Client: The target is a MerR family transcriptional regulator from Bifidobacterium: MTLTQYDTCEPIDAQAADIVPDVMAERWSPRWHTIREASLYCGLSESTLRYYEQVGIISGIRRDPISGHRIYDDDDLAALTTISCLSATGMPLADMREYMAQRSSGKVGAQGEVELLQRQRDRLEAERNFLEARSEYVGLKIQYWAAVADGDDELAGEIGAKAAKKAETLGQQASMRQHNVK

The starting minibinder is: SDEPAREGETEAEWAARIKLNVNSRLTAREVEQTGSREGAMRILEATRASDPALYDKVMERLRQ

In silico complex, binder last:
Amino acid sequence: MTLTQYDTCEPIDAQAADIVPDVMAERWSPRWHTIREASLYCGLSESTLRYYEQVGIISGIRRDPISGHRIYDDDDLAALTTISCLSATGMPLADMREYMAQRSSGKVGAQGEVELLQRQRDRLEAERNFLEARSEYVGLKIQYWAAVADGDDELAGEIGAKAAKKAETLGQQASMRQHNVK
Amino acid sequence: SDEPAREGETEAEWAARIKLNVNSRLTAREVEQTGSREGAMRILEATRASDPALYDKVMERLRQ
């Protein structure tokens, strides 16, 4: 059911719908995978997979009763794909844990997911603004040295003042980013 | 493991086979268990967007 929570979707492409035939064959039976196979599937390292289980981001991973090794089924692998995507956005571990904990709660959990994703979007927006500010500062420094090379002392002075003002803003943004990172 | 590496298979080939098998099983199960073609189409469309070669192989397998 993991992917059905994305299913407020438009009508299915008729061509694709025609090719989803009788798939009741034995070959669609559940399969079990090792941690290495899970790593290959989702792109997270084995050590990351163990760590995420330890901190509660993924739960319910079974152990082979004979070997004691972790075994992953298709639902586990689908959940790991979601976790991999959240991790790629830079979402904090606590937020990923909360996301995964309420992912299967349907409507009840949906508003909580919206709030988590809005917070992550805000973090990404702040990072984008900081990146833009740093890029603008570097651009001003390029213009400054170009003016110096041209011998245009008046222009160099004007650009230098703008760069100094931008540097002050960068210091403020860096301080705010440091306090907002959890 | 139910899908161990095959003799002569590179790690990249093994990973590709796991992805093909898992995504095909997830799609097939969605159709079977829910009767919802919309859920299956969502899986297939996401696969097409991110990995068109995998999508083609999944579609080929599901037609069998």

Consultant: Every structure and outcome here is computed, and none is measured.

Client: Is R42I likely to hurt the interaction?

Consultant: No, it probably stays about the same. The binder's Arg42, in helix 2, only grazes target Tyr6, and isoleucine makes no lasting contact, so little seems at stake. The starting design remains the running best.

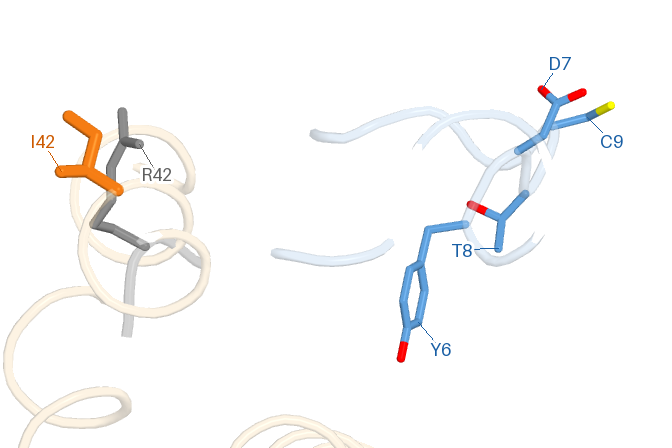
R42I near target Tyr6, with the old side chain gray, the new one orange and target residues blue. In every panel, a dashed line is a polar contact in that particular model; the text follows the consensus of the predictions, so the two can differ.

Client: Is I18Y with R29F an upgrade over the running best?

Consultant: No, it's predicted to be a large downgrade, with no reliable placement on the target. In binder helix 1, Ile18 rests against target Glu37, Leu40 and Tyr41, while Arg29 forms a salt bridge with target Asp75. Crowding at the first site or the lost charge pair could be responsible.

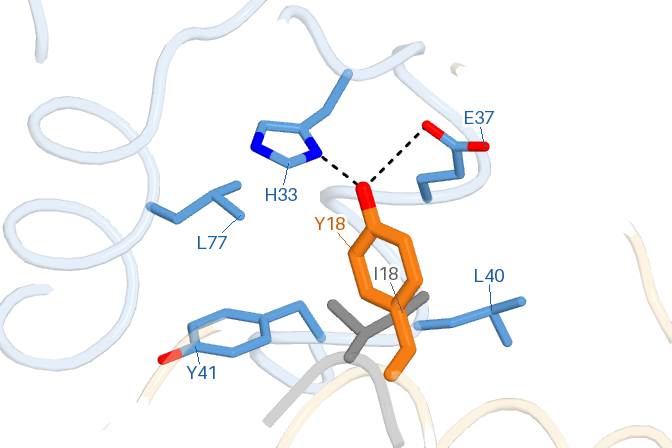
I18Y with target Glu37, Leu40 and Tyr41.

Client: Does I18E strengthen binding?

Consultant: No, predicted binding gets far weaker, and the mutant has no dependable pose. Glutamate would put a negative charge against target Leu40 and Tyr41 and beside Glu37, probably an unwelcome replacement for a hydrophobic side chain.

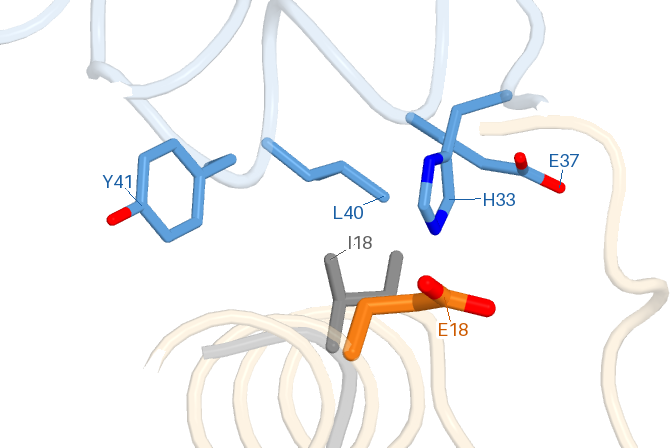
I18E, laid onto the earlier pose, with target Glu37, Leu40 and Tyr41.

Client: Does R42Y with S50R weaken binding?

Consultant: No, it's predicted to strengthen it, and this mutant becomes the running best. The helix 2 contacts don't explain why: binder Tyr42 has no stable partner, and Arg50, replacing an unengaged serine, approaches the like-charged target Arg27. The pose shifts, adding contacts with target Ala14, Ala17 and Tyr41, but neither mutation can be credited alone.

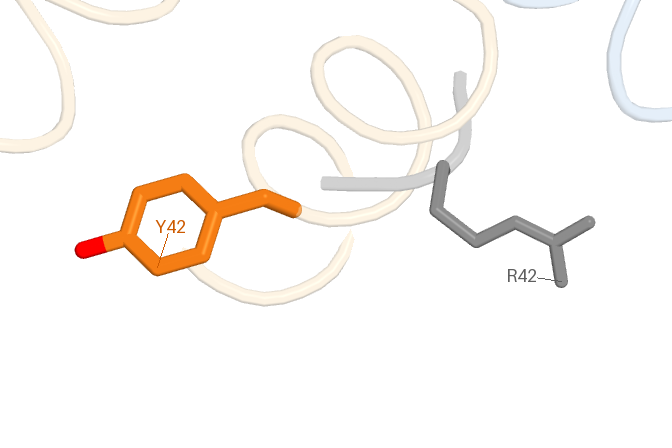
R42Y, with the old binder laid onto the new pose and no target residue near enough to draw.

Client: Does R37N represent an improvement?

Consultant: Yes, a predicted improvement, and it's carried forward. Binder Arg37, in helix 2, lies against target Asp13 and Ala14. In a shifted pose, asparagine hydrogen-bonds to the backbone of target Ala16 and Ala17 and touches Ile19. A short amide may suit that backbone better than a long, charged chain.

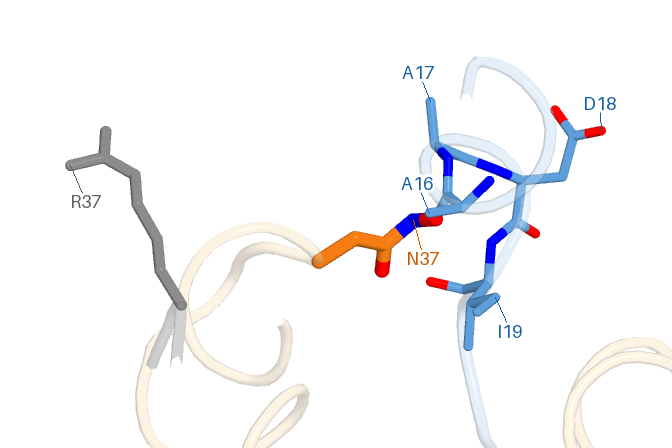
R37N with target Ala16, Ala17 and Ile19, the old binder laid onto the new pose.

Client: What would you expect from V22L with M59K?

Consultant: Expect much weaker binding, with no credible pose. Binder Val22, in helix 1, fits against target Tyr41, Asp74 and Leu77, and Met59, in helix 3, meets target Gln15, Ala16 and Ile19. Leucine may be too large, or lysine too polar.

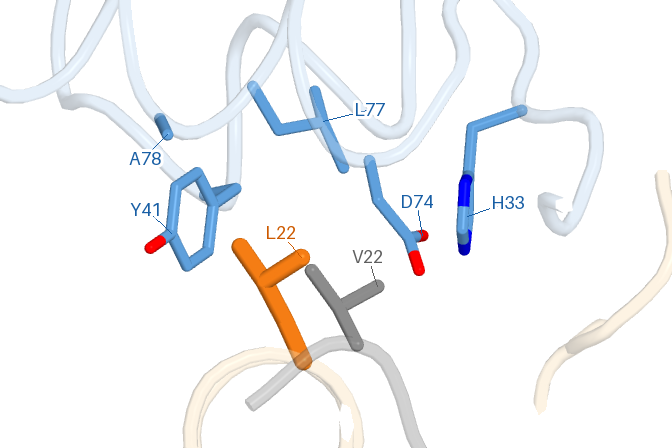
V22L with target Tyr41, Asp74 and Leu77.

Client: Is D2L with E30D likely to hurt?

Consultant: Yes, probably badly, as the model can't place this mutant reliably. Asp2, in the binder's opening loop, lies along target Arg31 and Trp32 and hydrogen-bonds to the latter's backbone. Binder Glu30, in helix 1, hardly reaches target Leu3. Losing the aspartate is the likelier cause, though neither mutation is isolated.

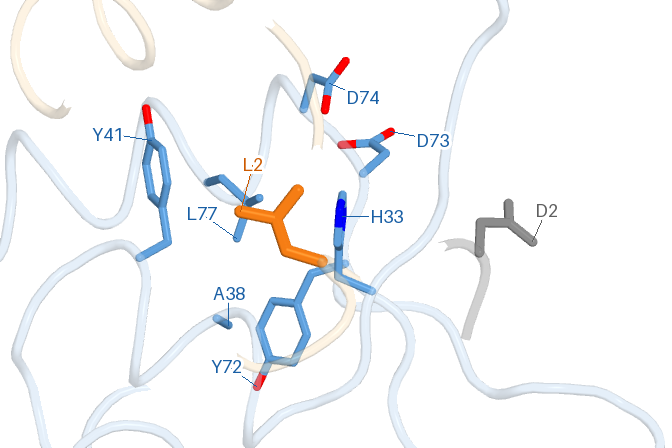
D2L, laid onto the earlier pose, with target His33, Tyr41 and Asp74.

Client: Is M41Y an upgrade?

Consultant: No, it's a predicted downgrade. Neither side chain at this helix 2 position keeps a target contact, so the effect may be indirect: the pose shifts, and binder Asn37 loses its hydrogen bond to target Ala16.

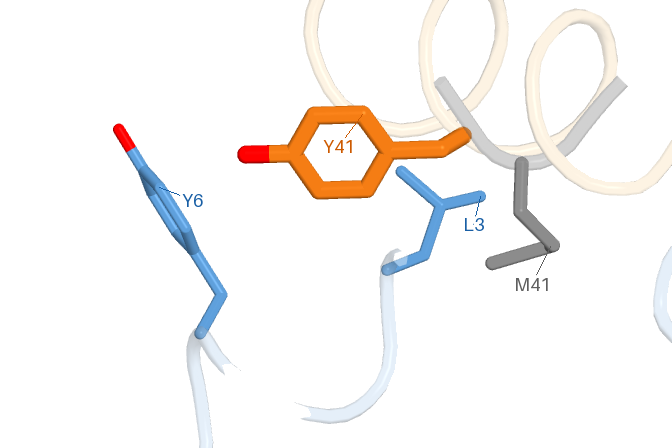
M41Y with target Leu3 and Tyr6, the old binder laid onto the new pose.

Client: Does V22I strengthen binding?

Consultant: No, modelled binding gets weaker. Isoleucine keeps target Tyr41 and Leu77 but trades Asp74 for His33, and the shifted binder loses its Glu3 hydrogen bond to that histidine. Together with the leucine mutant, this suggests little room beyond valine.

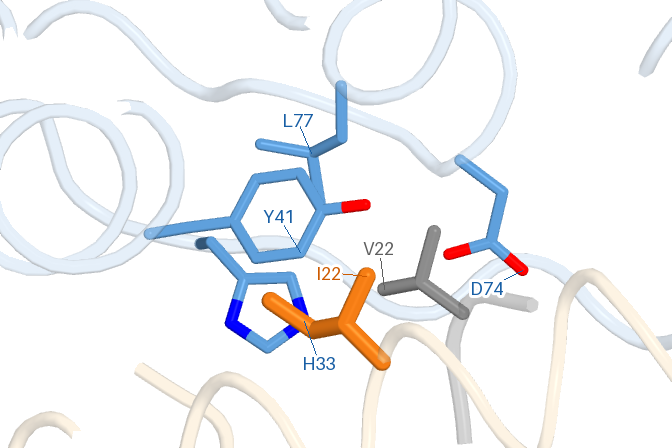
V22I with target His33, Tyr41, Asp74 and Leu77.

Client: Does N23W weaken binding?

Consultant: Yes, severely, according to the prediction. Binder Asn23, in helix 1, hydrogen-bonds to target Tyr41, whereas tryptophan leans on target Met24 in a shifted pose. The added hydrophobic surface apparently can't make up for that bond.

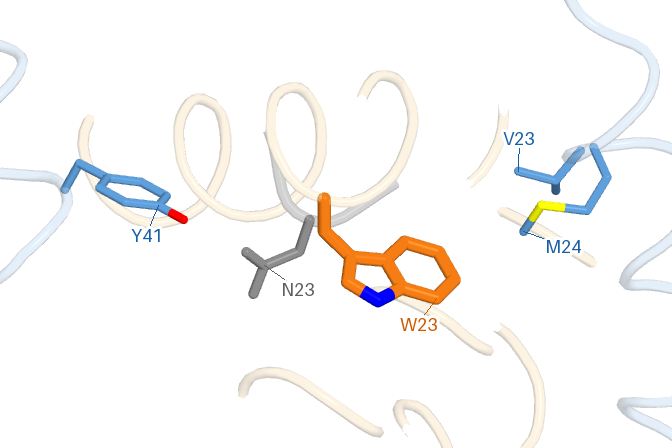
N23W with target Val23, Met24 and Tyr41.

Client: Does E11Q with S24A represent an improvement?

Consultant: No, a predicted regression. In helix 1, binder Glu11's salt bridge with target Arg36 becomes a hydrogen bond from neutral glutamine, which still touches target Leu40. Alanine keeps binder Ser24's contact with target Trp28. The lost charge is a plausible cause, but the mutations come together.

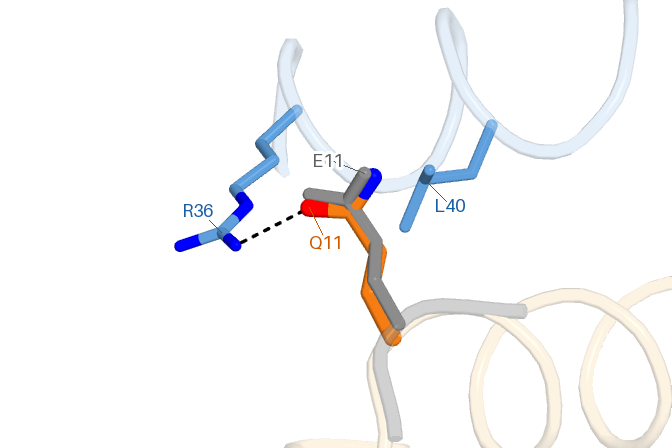
E11Q with target Arg36 and Leu40.

Client: What would you expect from L62Q?

Consultant: Expect weaker binding. Binder Leu62, in helix 3, touches target Ile19 and Trp28; glutamine keeps only Ile19 as the pose shifts. A polar amide probably suits these hydrophobic neighbours less well.

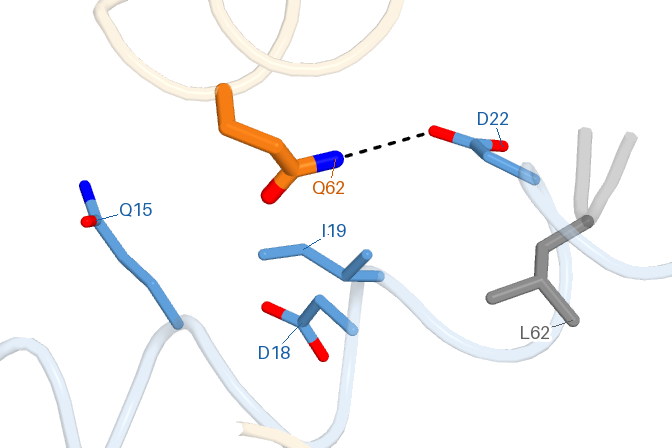
L62Q with target Gln15, Asp18 and Ile19, the old binder laid onto the new pose.

Client: Is E3D likely to hurt?

Consultant: No, it should actually help, and this mutant becomes the running best. In the binder's opening loop, aspartate keeps glutamate's hydrogen bond to target His33 but drops the contact with target Arg31. The shorter chain may seat the binder better: in the shifted pose, its Ile18 meets target Leu40 and its Glu30 meets target Ile12, although some contacts with target Trp28 go.

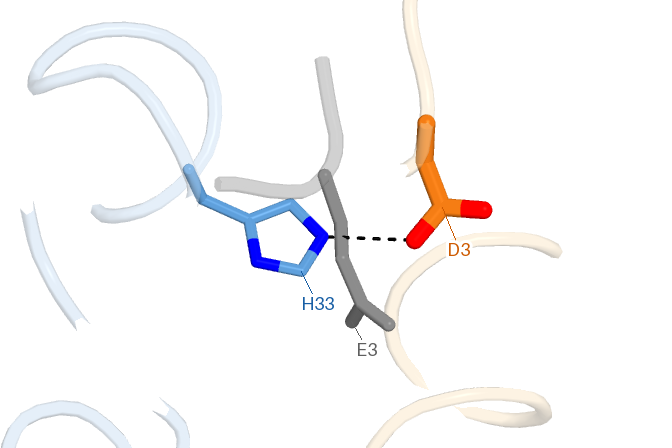
E3D with target His33, the old binder laid onto the new pose.

Client: Is I18Y alone an upgrade?

Consultant: No, it's a large predicted downgrade. The binder adopts a different pose, where tyrosine hydrogen-bonds to target His33 and Glu37 but gives up isoleucine's contacts with Leu40 and Tyr41. The ring is probably too big for the original site, which could also account for the earlier result with R29F.

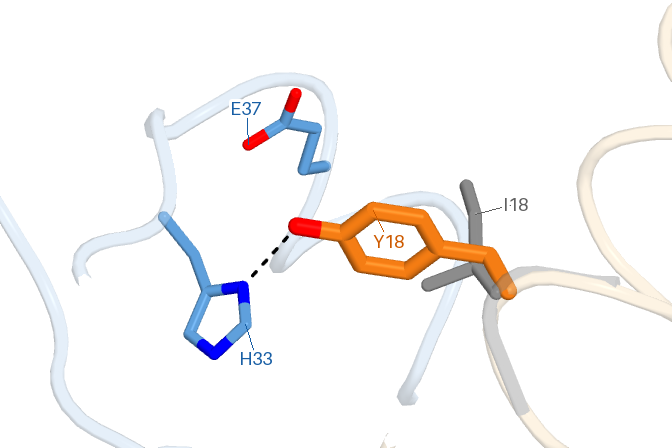
I18Y with target His33 and Glu37, the old binder laid onto the new pose.

Client: Does A15Q strengthen binding?

Consultant: No, computed binding gets far weaker. Binder Ala15, in helix 1, sits against target Leu40. Glutamine keeps that contact and adds a hydrogen bond to the leucine's backbone, yet the pose shifts and contacts with target Ile12, Trp32 and Tyr41 are lost. The spot seems to need a small residue.

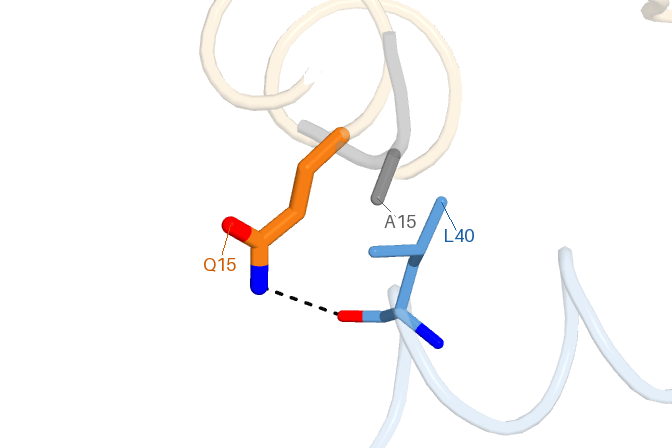
A15Q with target Leu40, the old binder laid onto the new pose.

Client: Does T27I weaken binding?

Consultant: Yes, it's predicted to. Neither threonine nor isoleucine holds a target contact at this helix 1 position, so the cause is unclear, though the pose shifts and binder Glu30 leaves target Ile12.

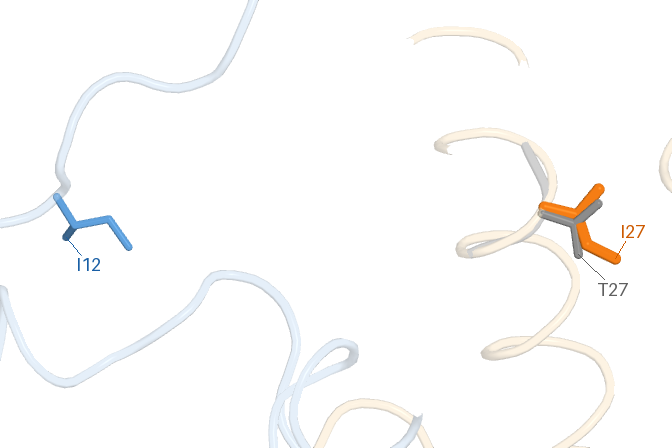
T27I near target Ile12.

Client: Does E30F represent an improvement?

Consultant: No, a large predicted regression. Binder Glu30 rests against target Ile12, while phenylalanine meets target Tyr6 instead. The ring may nudge helix 1 out of place, since binder Asn23 also stops nestling against target Tyr41.

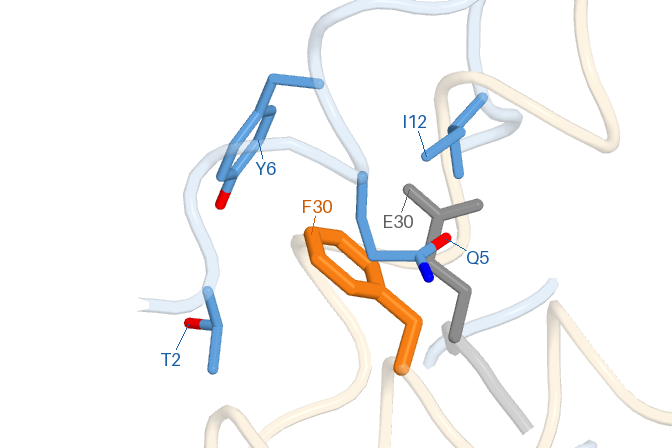
E30F with target Tyr6 and Ile12, the old binder laid onto the new pose.

Client: What would you expect from R25E?

Consultant: Expect far weaker binding, with no trustworthy pose. Binder Arg25, in helix 1, lies near the like-charged target Arg31 but forms a salt bridge with target Asp74. Glutamate would face that aspartate with another negative charge, which probably outweighs any attraction to Arg31.

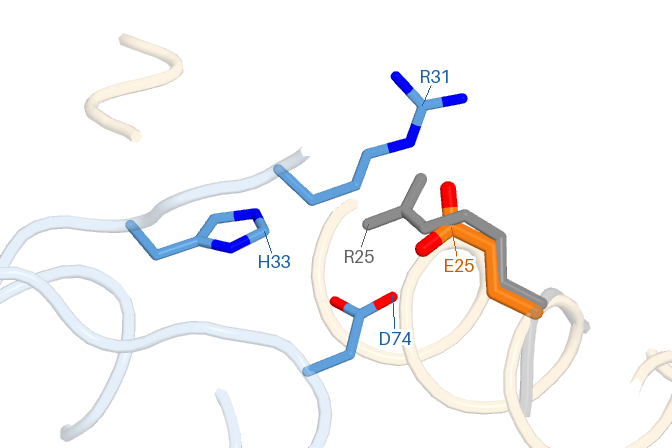
R25E, laid onto the earlier pose, with target Arg31, His33 and Asp74.

Client: Which design is best overall?

Consultant: The one carrying E3D, R37N, R42Y and S50R, predicted to be far better than the start: SDDPAREGETEAEWAARIKLNVNSRLTAREVEQTGSNEGAMYILEATRARDPALYDKVMERLRQ

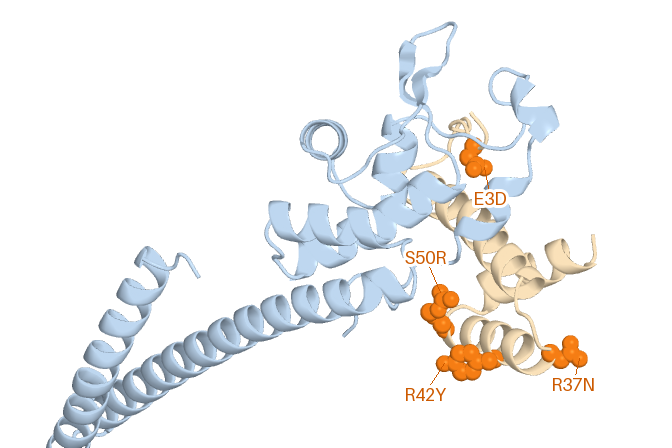
The final complex, with the target pale blue, the binder pale orange and side chains that differ from the start as orange spheres.

Client: What does this target want from a binder?

Consultant: The predictions favor an interface carried by helix 1 and the opening loop. Binder Trp14, Ala15, Ile18 and Val22 supply closely fitted hydrophobic side chains, together covering target Leu40, Tyr41 and Leu77, while binder Asn23 hydrogen-bonds to that tyrosine. Around them, binder Glu11, Arg25 and Arg29 pair with target Arg36, Asp74 and Asp75, respectively. In the loop, short acidic residues at 2 and 3 suit target Arg31 and His33.

The predictions also favor binder Asn37, the Tyr42 and Arg50 pair, and keeping Leu62, although none is part of the confidently modelled final interface. They argue against extra bulk at binder positions 15, 18, 22, 23 and 30, and against negative charge at 18 or 25, even where the larger residue offers a new hydrogen bond.